Substitutions in a minibinder against a histidine kinase

The target is a histidine kinase from Enterobacteriaceae.

Target sequence: METNKTVQLDRLETSDMLMNWSHDLRCCSASLWLLLETMVSQEEEREHALITLVVKTLEEVNDKIVDFDTNKL

Starting binder sequence: MSHAEFLEFMEEKIREVAKKAKSPNTKSLVALLAKLQKVLAEVIESPNEEFADELADRLEFAQSLVLEEIEKRVKREAAQ

Here is the predicted structure of the unmutated complex.
Amino acid sequence: METNKTVQLDRLETSDMLMNWSHDLRCCSASLWLLLETMVSQEEEREHALITLVVKTLEEVNDKIVDFDTNKL
Amino acid sequence: MSHAEFLEFMEEKIREVAKKAKSPNTKSLVALLAKLQKVLAEVIESPNEEFADELADRLEFAQSLVLEEIEKRVKREAAQ
């Protein structure tokens, strides 16, 4: 393998994949934020906390994806 | 359990809860779980094992929490 062309194509495909993952996770997070707005009763407090934790976990994954795309590709 | 075993486990759970979900919000959570499953499946197939493992671990954690919430809602809906 002698060409930068093959390496550049692999990097572009990887970055495209990562950006698709990031987009999907951001859509999931946005949908969960909307759901959290509907969970207002005292009996839903535990469920609200659990879903908030999911949102924060997805945000952390998204941050790692963006960092990898920026700094390690 | 391996990431591949978790993927299989979650596919079955998603089918189970999808059949039982009645309310629009519960159905939305099931759709969300399915979307996370598709992302996880792609992550597991990534050639960068160290990076992929970290993402998969966190996504599996998030999926388990969403599933827990869906199961609670399904049980409430079944009792109505």

All structures and binding effects described here are computed rather than measured.

Round 1 changes phenylalanine 51 to glutamine in the binder's third helix, and the variant underperforms in silico. Phe51 rests against the target's Leu18, Lys64, Ile65 and Phe68, whereas the glutamine variant cannot be placed reliably. This largely hydrophobic patch probably suits a polar amide poorly.

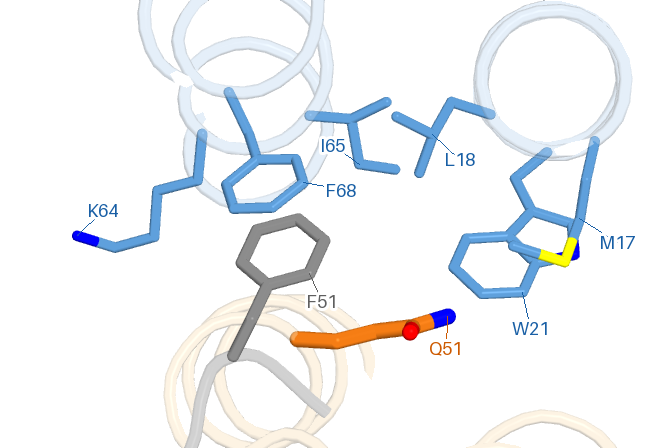
Phenylalanine 51 (gray) to glutamine (orange), overlaid on the parent's pose, with target residues including Leu18, Ile65 and Phe68 in blue. Each close-up shows one of several predicted models, with close polar atoms joined by dashes; the discussion ignores those that don't recur across predictions.

Round 2, asparagine 25 to aspartate in the second helix, is predicted to weaken binding. Asn25 touches target Leu35, and the variant's binding position is uncertain. A charge beside that leucine may be harder to accommodate than a neutral amide.

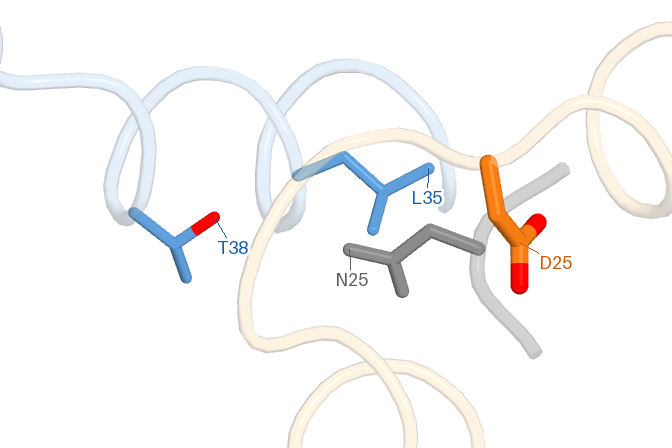
Asparagine 25 to aspartate, with target Leu35 and Thr38.

In round 3, glutamate 69 to histidine in the third helix is predicted to strengthen binding greatly. Both side chains lie against target Glu47 and Ile51, but histidine does so without a negative charge, which likely relieves repulsion from Glu47. Elsewhere, binder Asn48 and Leu59 gain contacts with target Phe68 and Val61 respectively, while binder Asn25 leaves target Leu35. This variant becomes the parent sequence.

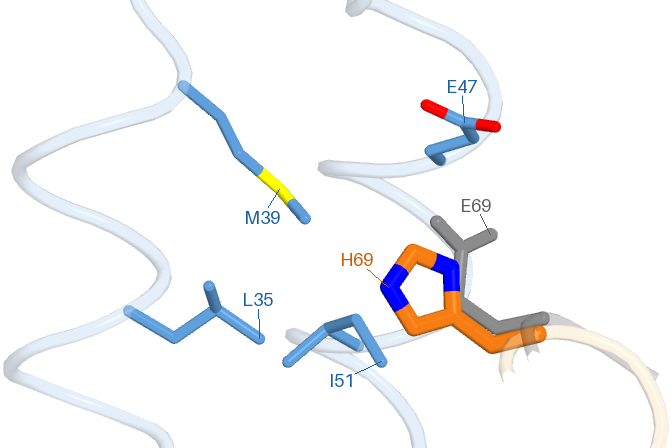
Glutamate 69 to histidine, with target Glu47 and Ile51.

Round 4 takes glutamate 42 to isoleucine in the second helix, giving what is expected to be a much weaker binder. Glu42 leans on target Trp21 and hydrogen-bonds to it, while the variant has no dependable modelled position. The acidic group may supply something that a hydrocarbon cannot.

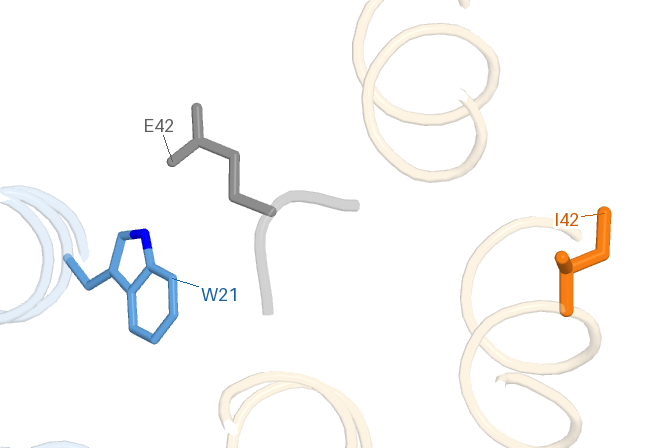
Glutamate 42 to isoleucine, overlaid on the parent's pose, with target Trp21.

Round 5, phenylalanine 61 to tyrosine in the third helix, underperforms in silico. The ring keeps its contact with target Leu53 and adds one with Thr57. The contacts do not explain the loss, though partly burying a hydroxyl can be costly.

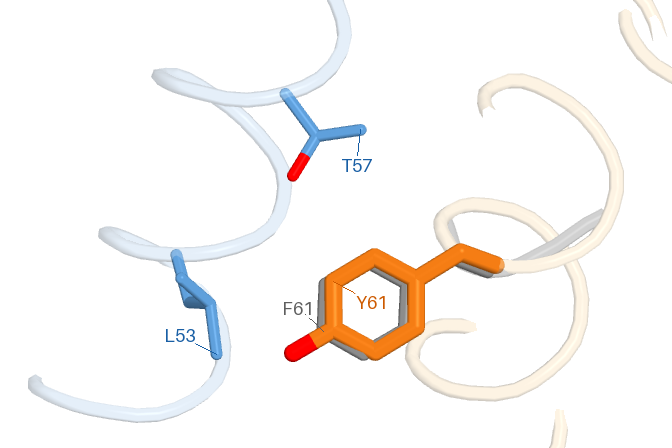
Phenylalanine 61 to tyrosine, with target Leu53 and Thr57.

In round 6, glutamate 42 to arginine is predicted to destabilize the complex severely. Arginine still touches target Trp21 but makes no hydrogen bond to it. Binder Val39 and Asn48 lose their respective contacts with target Trp21 and Phe68, although binder Asn25 regains target Leu35. A longer, oppositely charged side chain appears to unsettle this region.

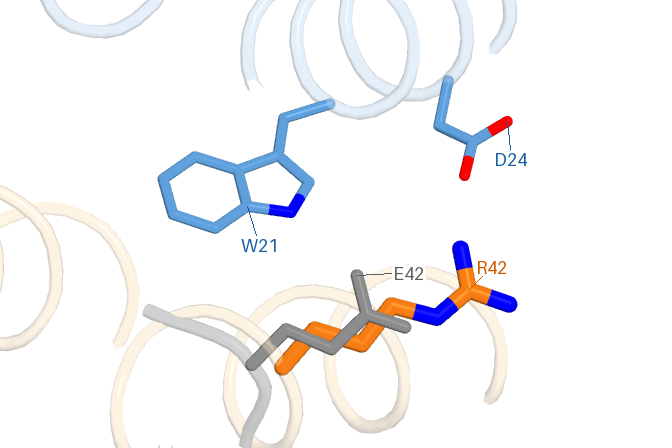
Glutamate 42 to arginine, with target Trp21 and Asp24.

Round 7 changes lysine 35 to asparagine in the second helix, and predicted binding is about the same. Asparagine keeps the contact with target Cys28 but gives up the packing and salt bridge with Asp24, so that bridge seems dispensable. The parent sequence keeps Lys35.

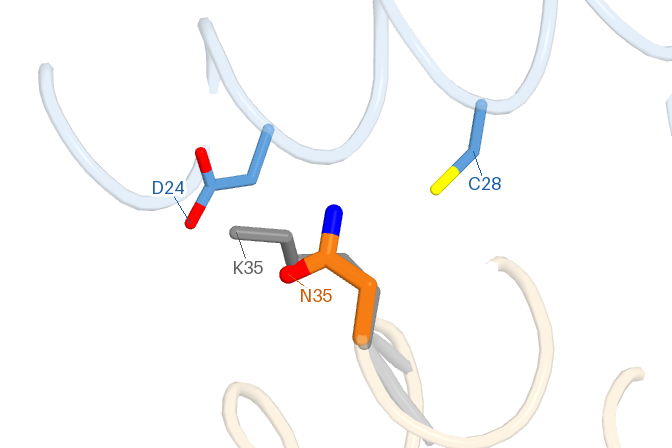
Lysine 35 to asparagine, with target Asp24 and Cys28.

With glutamate 54 to tryptophan in the third helix, round 8 underperforms by a wide margin in silico. The salt bridge to target Lys64 gives way to packing against Glu60, Val61 and Lys64. Binder Phe51 replaces Leu55 against that lysine, and binder Leu59 loses target Val61. A bulky ring is apparently a poor exchange for the charge pair.

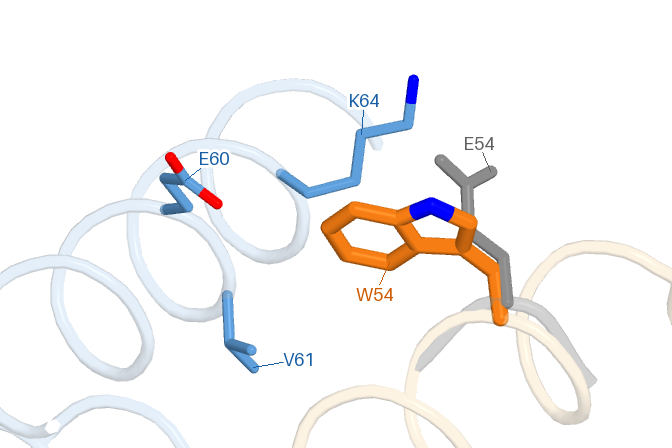
Glutamate 54 to tryptophan, with target Glu60, Val61 and Lys64.

Round 9, glutamate 42 to glutamine, is predicted to weaken binding sharply. Glutamine preserves both the packing and the hydrogen bond with target Trp21, so the contacts leave the result unexplained. Because the two side chains are so alike in shape, the negative charge itself may matter.

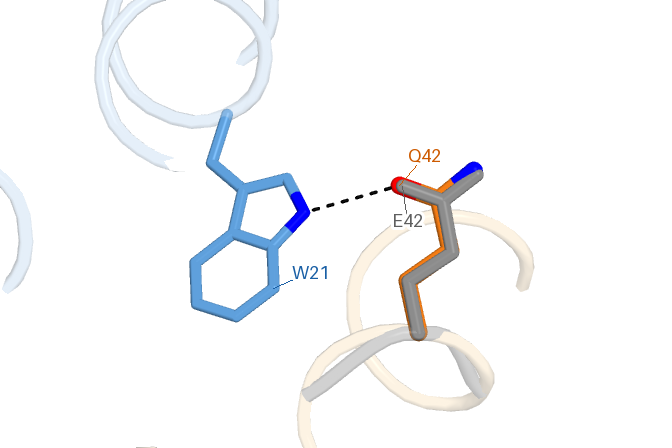
Glutamate 42 to glutamine, with target Trp21.

In round 10, leucine 36 to tyrosine in the second helix is predicted to destabilize the complex greatly. Leu36 fits against target Cys28 and Leu58, and no trustworthy arrangement emerges with tyrosine. The larger, hydroxyl-tipped ring probably overfills this nonpolar site.

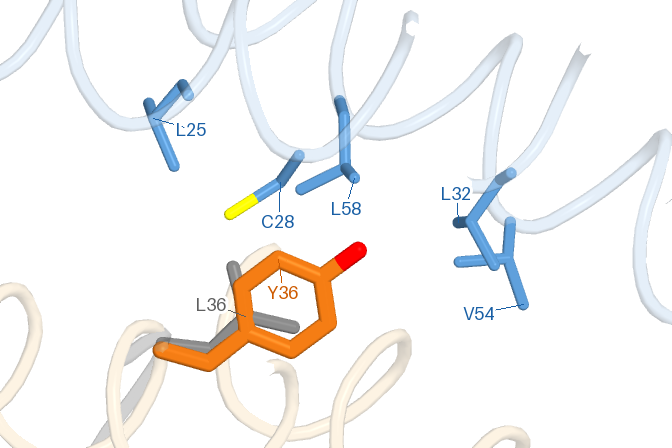
Leucine 36 to tyrosine, with target Leu25, Cys28, Leu32, Val54 and Leu58.

Round 11 changes glutamate 42 to leucine, and the variant is expected to be a far weaker binder. Its placement is uncertain, and leucine cannot hydrogen-bond to target Trp21 through its side chain. Hydrophobic, basic and neutral polar replacements all fare poorly here, which suggests a preference for the carboxylate.

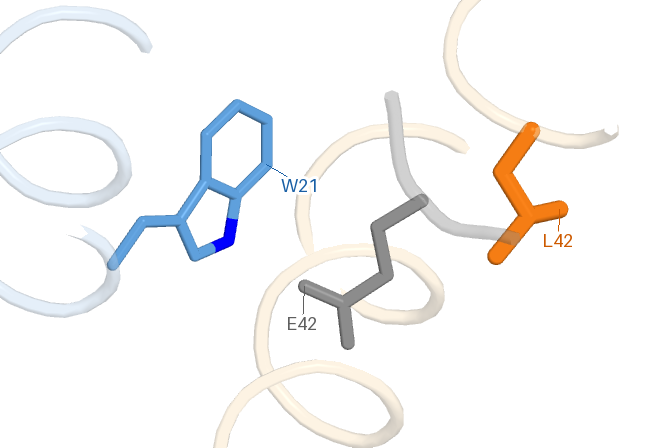
Glutamate 42 to leucine, with target Trp21.

Round 12, lysine 72 to methionine in the third helix, performs on a par with the parent sequence in silico. It removes a positive charge near target Arg46 and adds contact with Glu47, while binder Glu68 reaches target Leu50. Removing a like-charge pair evidently does not always pay, and Lys72 stays.

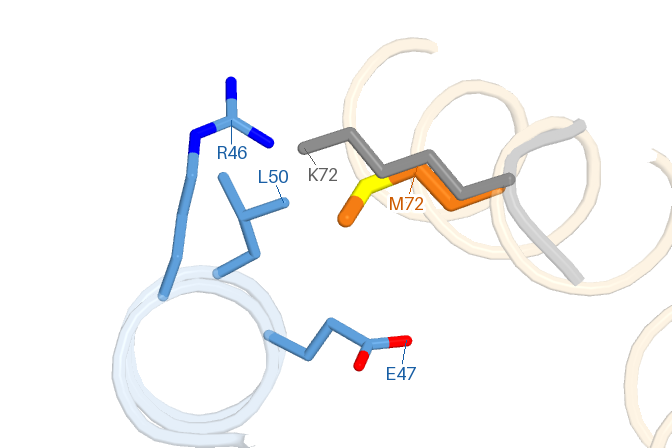
Lysine 72 to methionine, with target Arg46, Glu47 and Leu50.

In round 13, lysine 35 to glutamate is predicted to weaken binding greatly. An acid replaces the salt-bridge partner of target Asp24, and the binder can no longer be positioned with confidence. Since neutral asparagine is tolerated, repulsion from Asp24 is a likelier cause than the missing bridge.

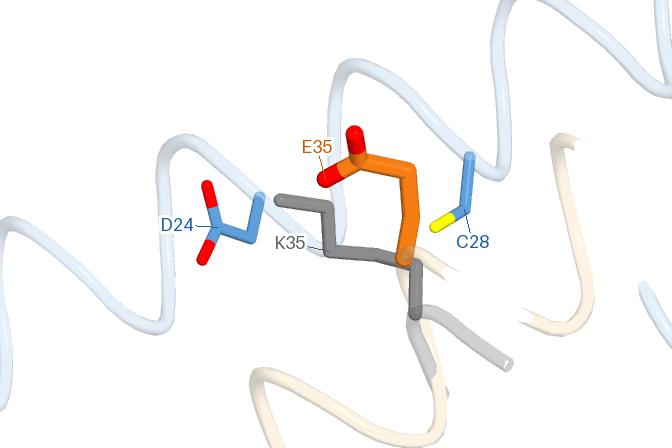
Lysine 35 to glutamate, with target Asp24 and Cys28.

Round 14 takes valine 39 to threonine in the second helix and underperforms heavily in silico. Both residues touch target Trp21, so the contacts alone give no reason. Threonine swaps a methyl for a hydroxyl, which may pay a price for shedding water against the ring.

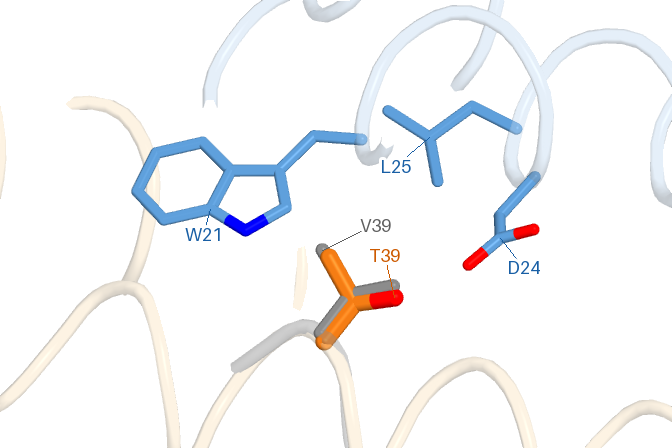
Valine 39 to threonine, with target Trp21, Asp24 and Leu25.

Round 15, serine 46 to phenylalanine in the loop between the second and third helices, is predicted to stabilize the complex. Serine only grazes target Trp21, whereas phenylalanine settles against Thr14, Met17, Leu18, Trp21 and Phe68. Covering this mostly hydrophobic surface plausibly accounts for the gain. Phe46 joins His69 in the parent sequence.

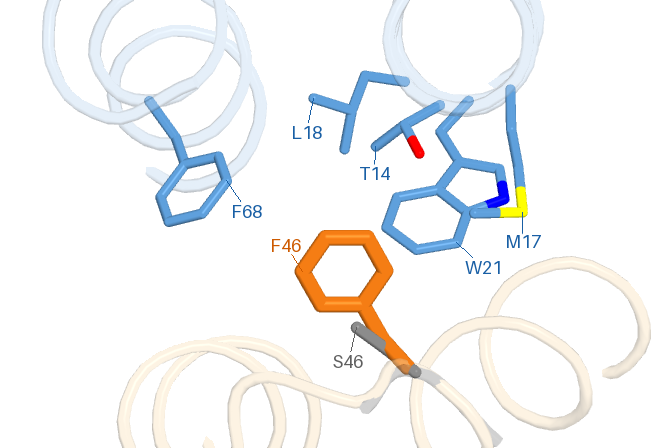
Serine 46 to phenylalanine, with target Thr14, Met17, Leu18, Trp21 and Phe68.

In round 16, phenylalanine 51 to leucine leaves predicted binding essentially unchanged. Leucine keeps target Phe68 but loses Leu18 and Ile65, and binder Leu55 trades target Lys64 for Val61. Set beside the glutamine result, this suggests that hydrophobicity matters more than aromaticity, although the parent sequences differ. Phe51 is retained.

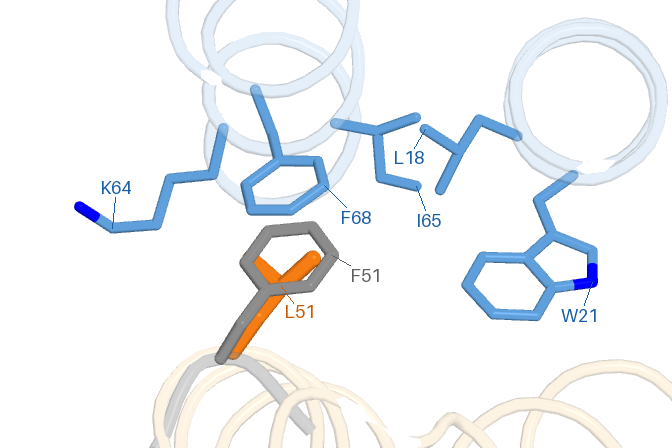
Phenylalanine 51 to leucine, with target Leu18, Ile65 and Phe68.

Round 17 changes leucine 59 to proline in the third helix, and a much weaker binder is expected. The contact with target Val61 all but disappears and the binder shifts. Its Phe46 loses target Leu18, and its Leu55 loses target Trp21 and Ile65. New contacts from binder Val39 and Leu40 to target Leu25, and a salt bridge from binder Glu50 to target Lys72, do not compensate. Proline lacks a backbone hydrogen-bond donor and probably distorts the helix.

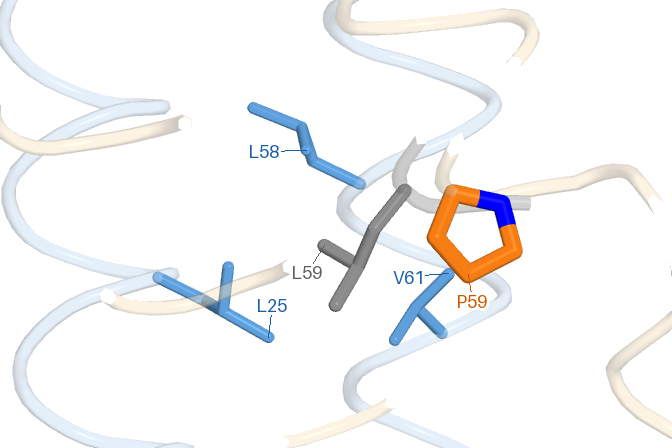
Leucine 59 to proline, with target Leu25, Leu58 and Val61.

Round 18, glutamate 11 to lysine in the first helix, makes no clear difference in silico. Neither residue has a lasting contact with the target, which likely explains why the charge reversal is tolerated. It is not carried forward.

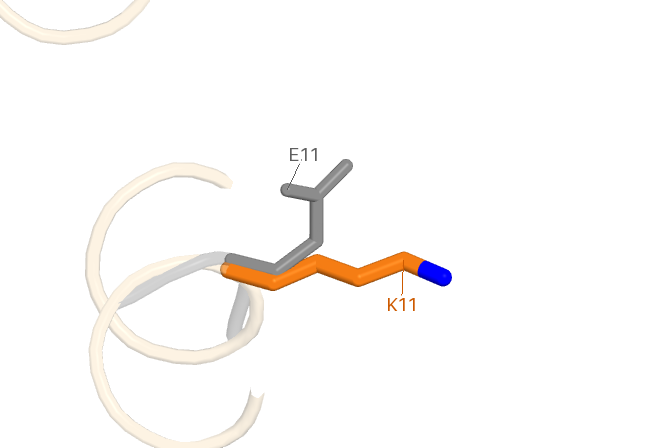
Glutamate 11 to lysine, with no target residue near enough to draw.

In round 19, arginine 73 to asparagine in the third helix is expected to bind about as well as the parent sequence. Arg73 merely brushes target Leu35, and asparagine makes no consistent contact. The salt bridge to target Glu47 passes from binder Arg76 to Lys72, perhaps an even exchange. Arg73 stays.

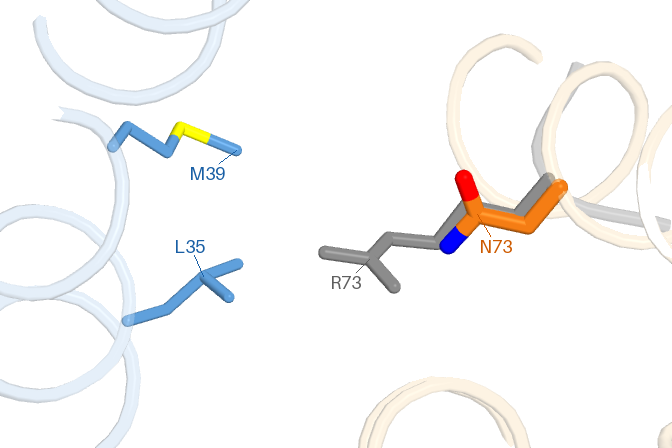
Arginine 73 to asparagine, with target Leu35 and Met39.

The best design overall comes from round 15 and combines glutamate 69 to histidine with serine 46 to phenylalanine. It far outperforms the starting binder in silico, and its interface is modelled with confidence.

Final binder sequence: MSHAEFLEFMEEKIREVAKKAKSPNTKSLVALLAKLQKVLAEVIEFPNEEFADELADRLEFAQSLVLEHIEKRVKREAAQ

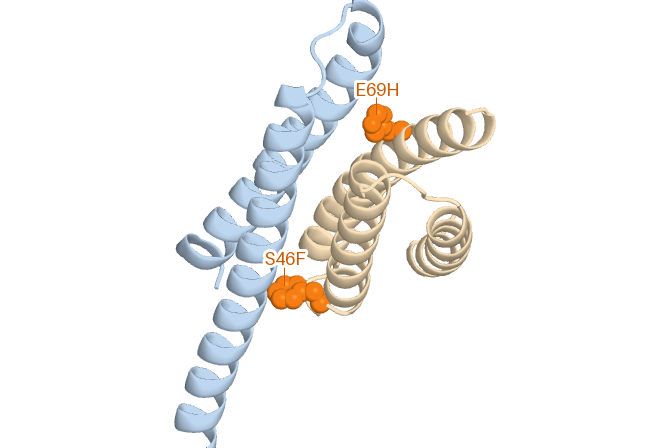
The whole final complex, with the target pale blue, the binder pale orange and the substituted Phe46 and His69 as orange spheres.

The predictions favor a binder that lays hydrophobic side chains from its second and third helices, and the loop between them, along the target's helices. Around target Trp21, Leu18 and Phe68, they favor a nonpolar valine at binder position 39, a large ring at 46, and phenylalanine or leucine at 51. Leucine suits position 36, against target Cys28 and Leu58, and position 59, against target Val61.

Among the binder's polar positions, the predictions favor glutamate at 42 beside target Trp21, glutamate at 54 paired with target Lys64, and histidine over an acid at 69 beside target Glu47. Position 35 accepts lysine or asparagine, and positions 11, 72 and 73 tolerate the substitutions tried. The changes to avoid are an acid facing target Asp24 or Glu47, loss of the carboxylate at 42, polar groups at 39 or 51, tyrosine at 36 or 61, tryptophan at 54, and proline at 59 within the third helix.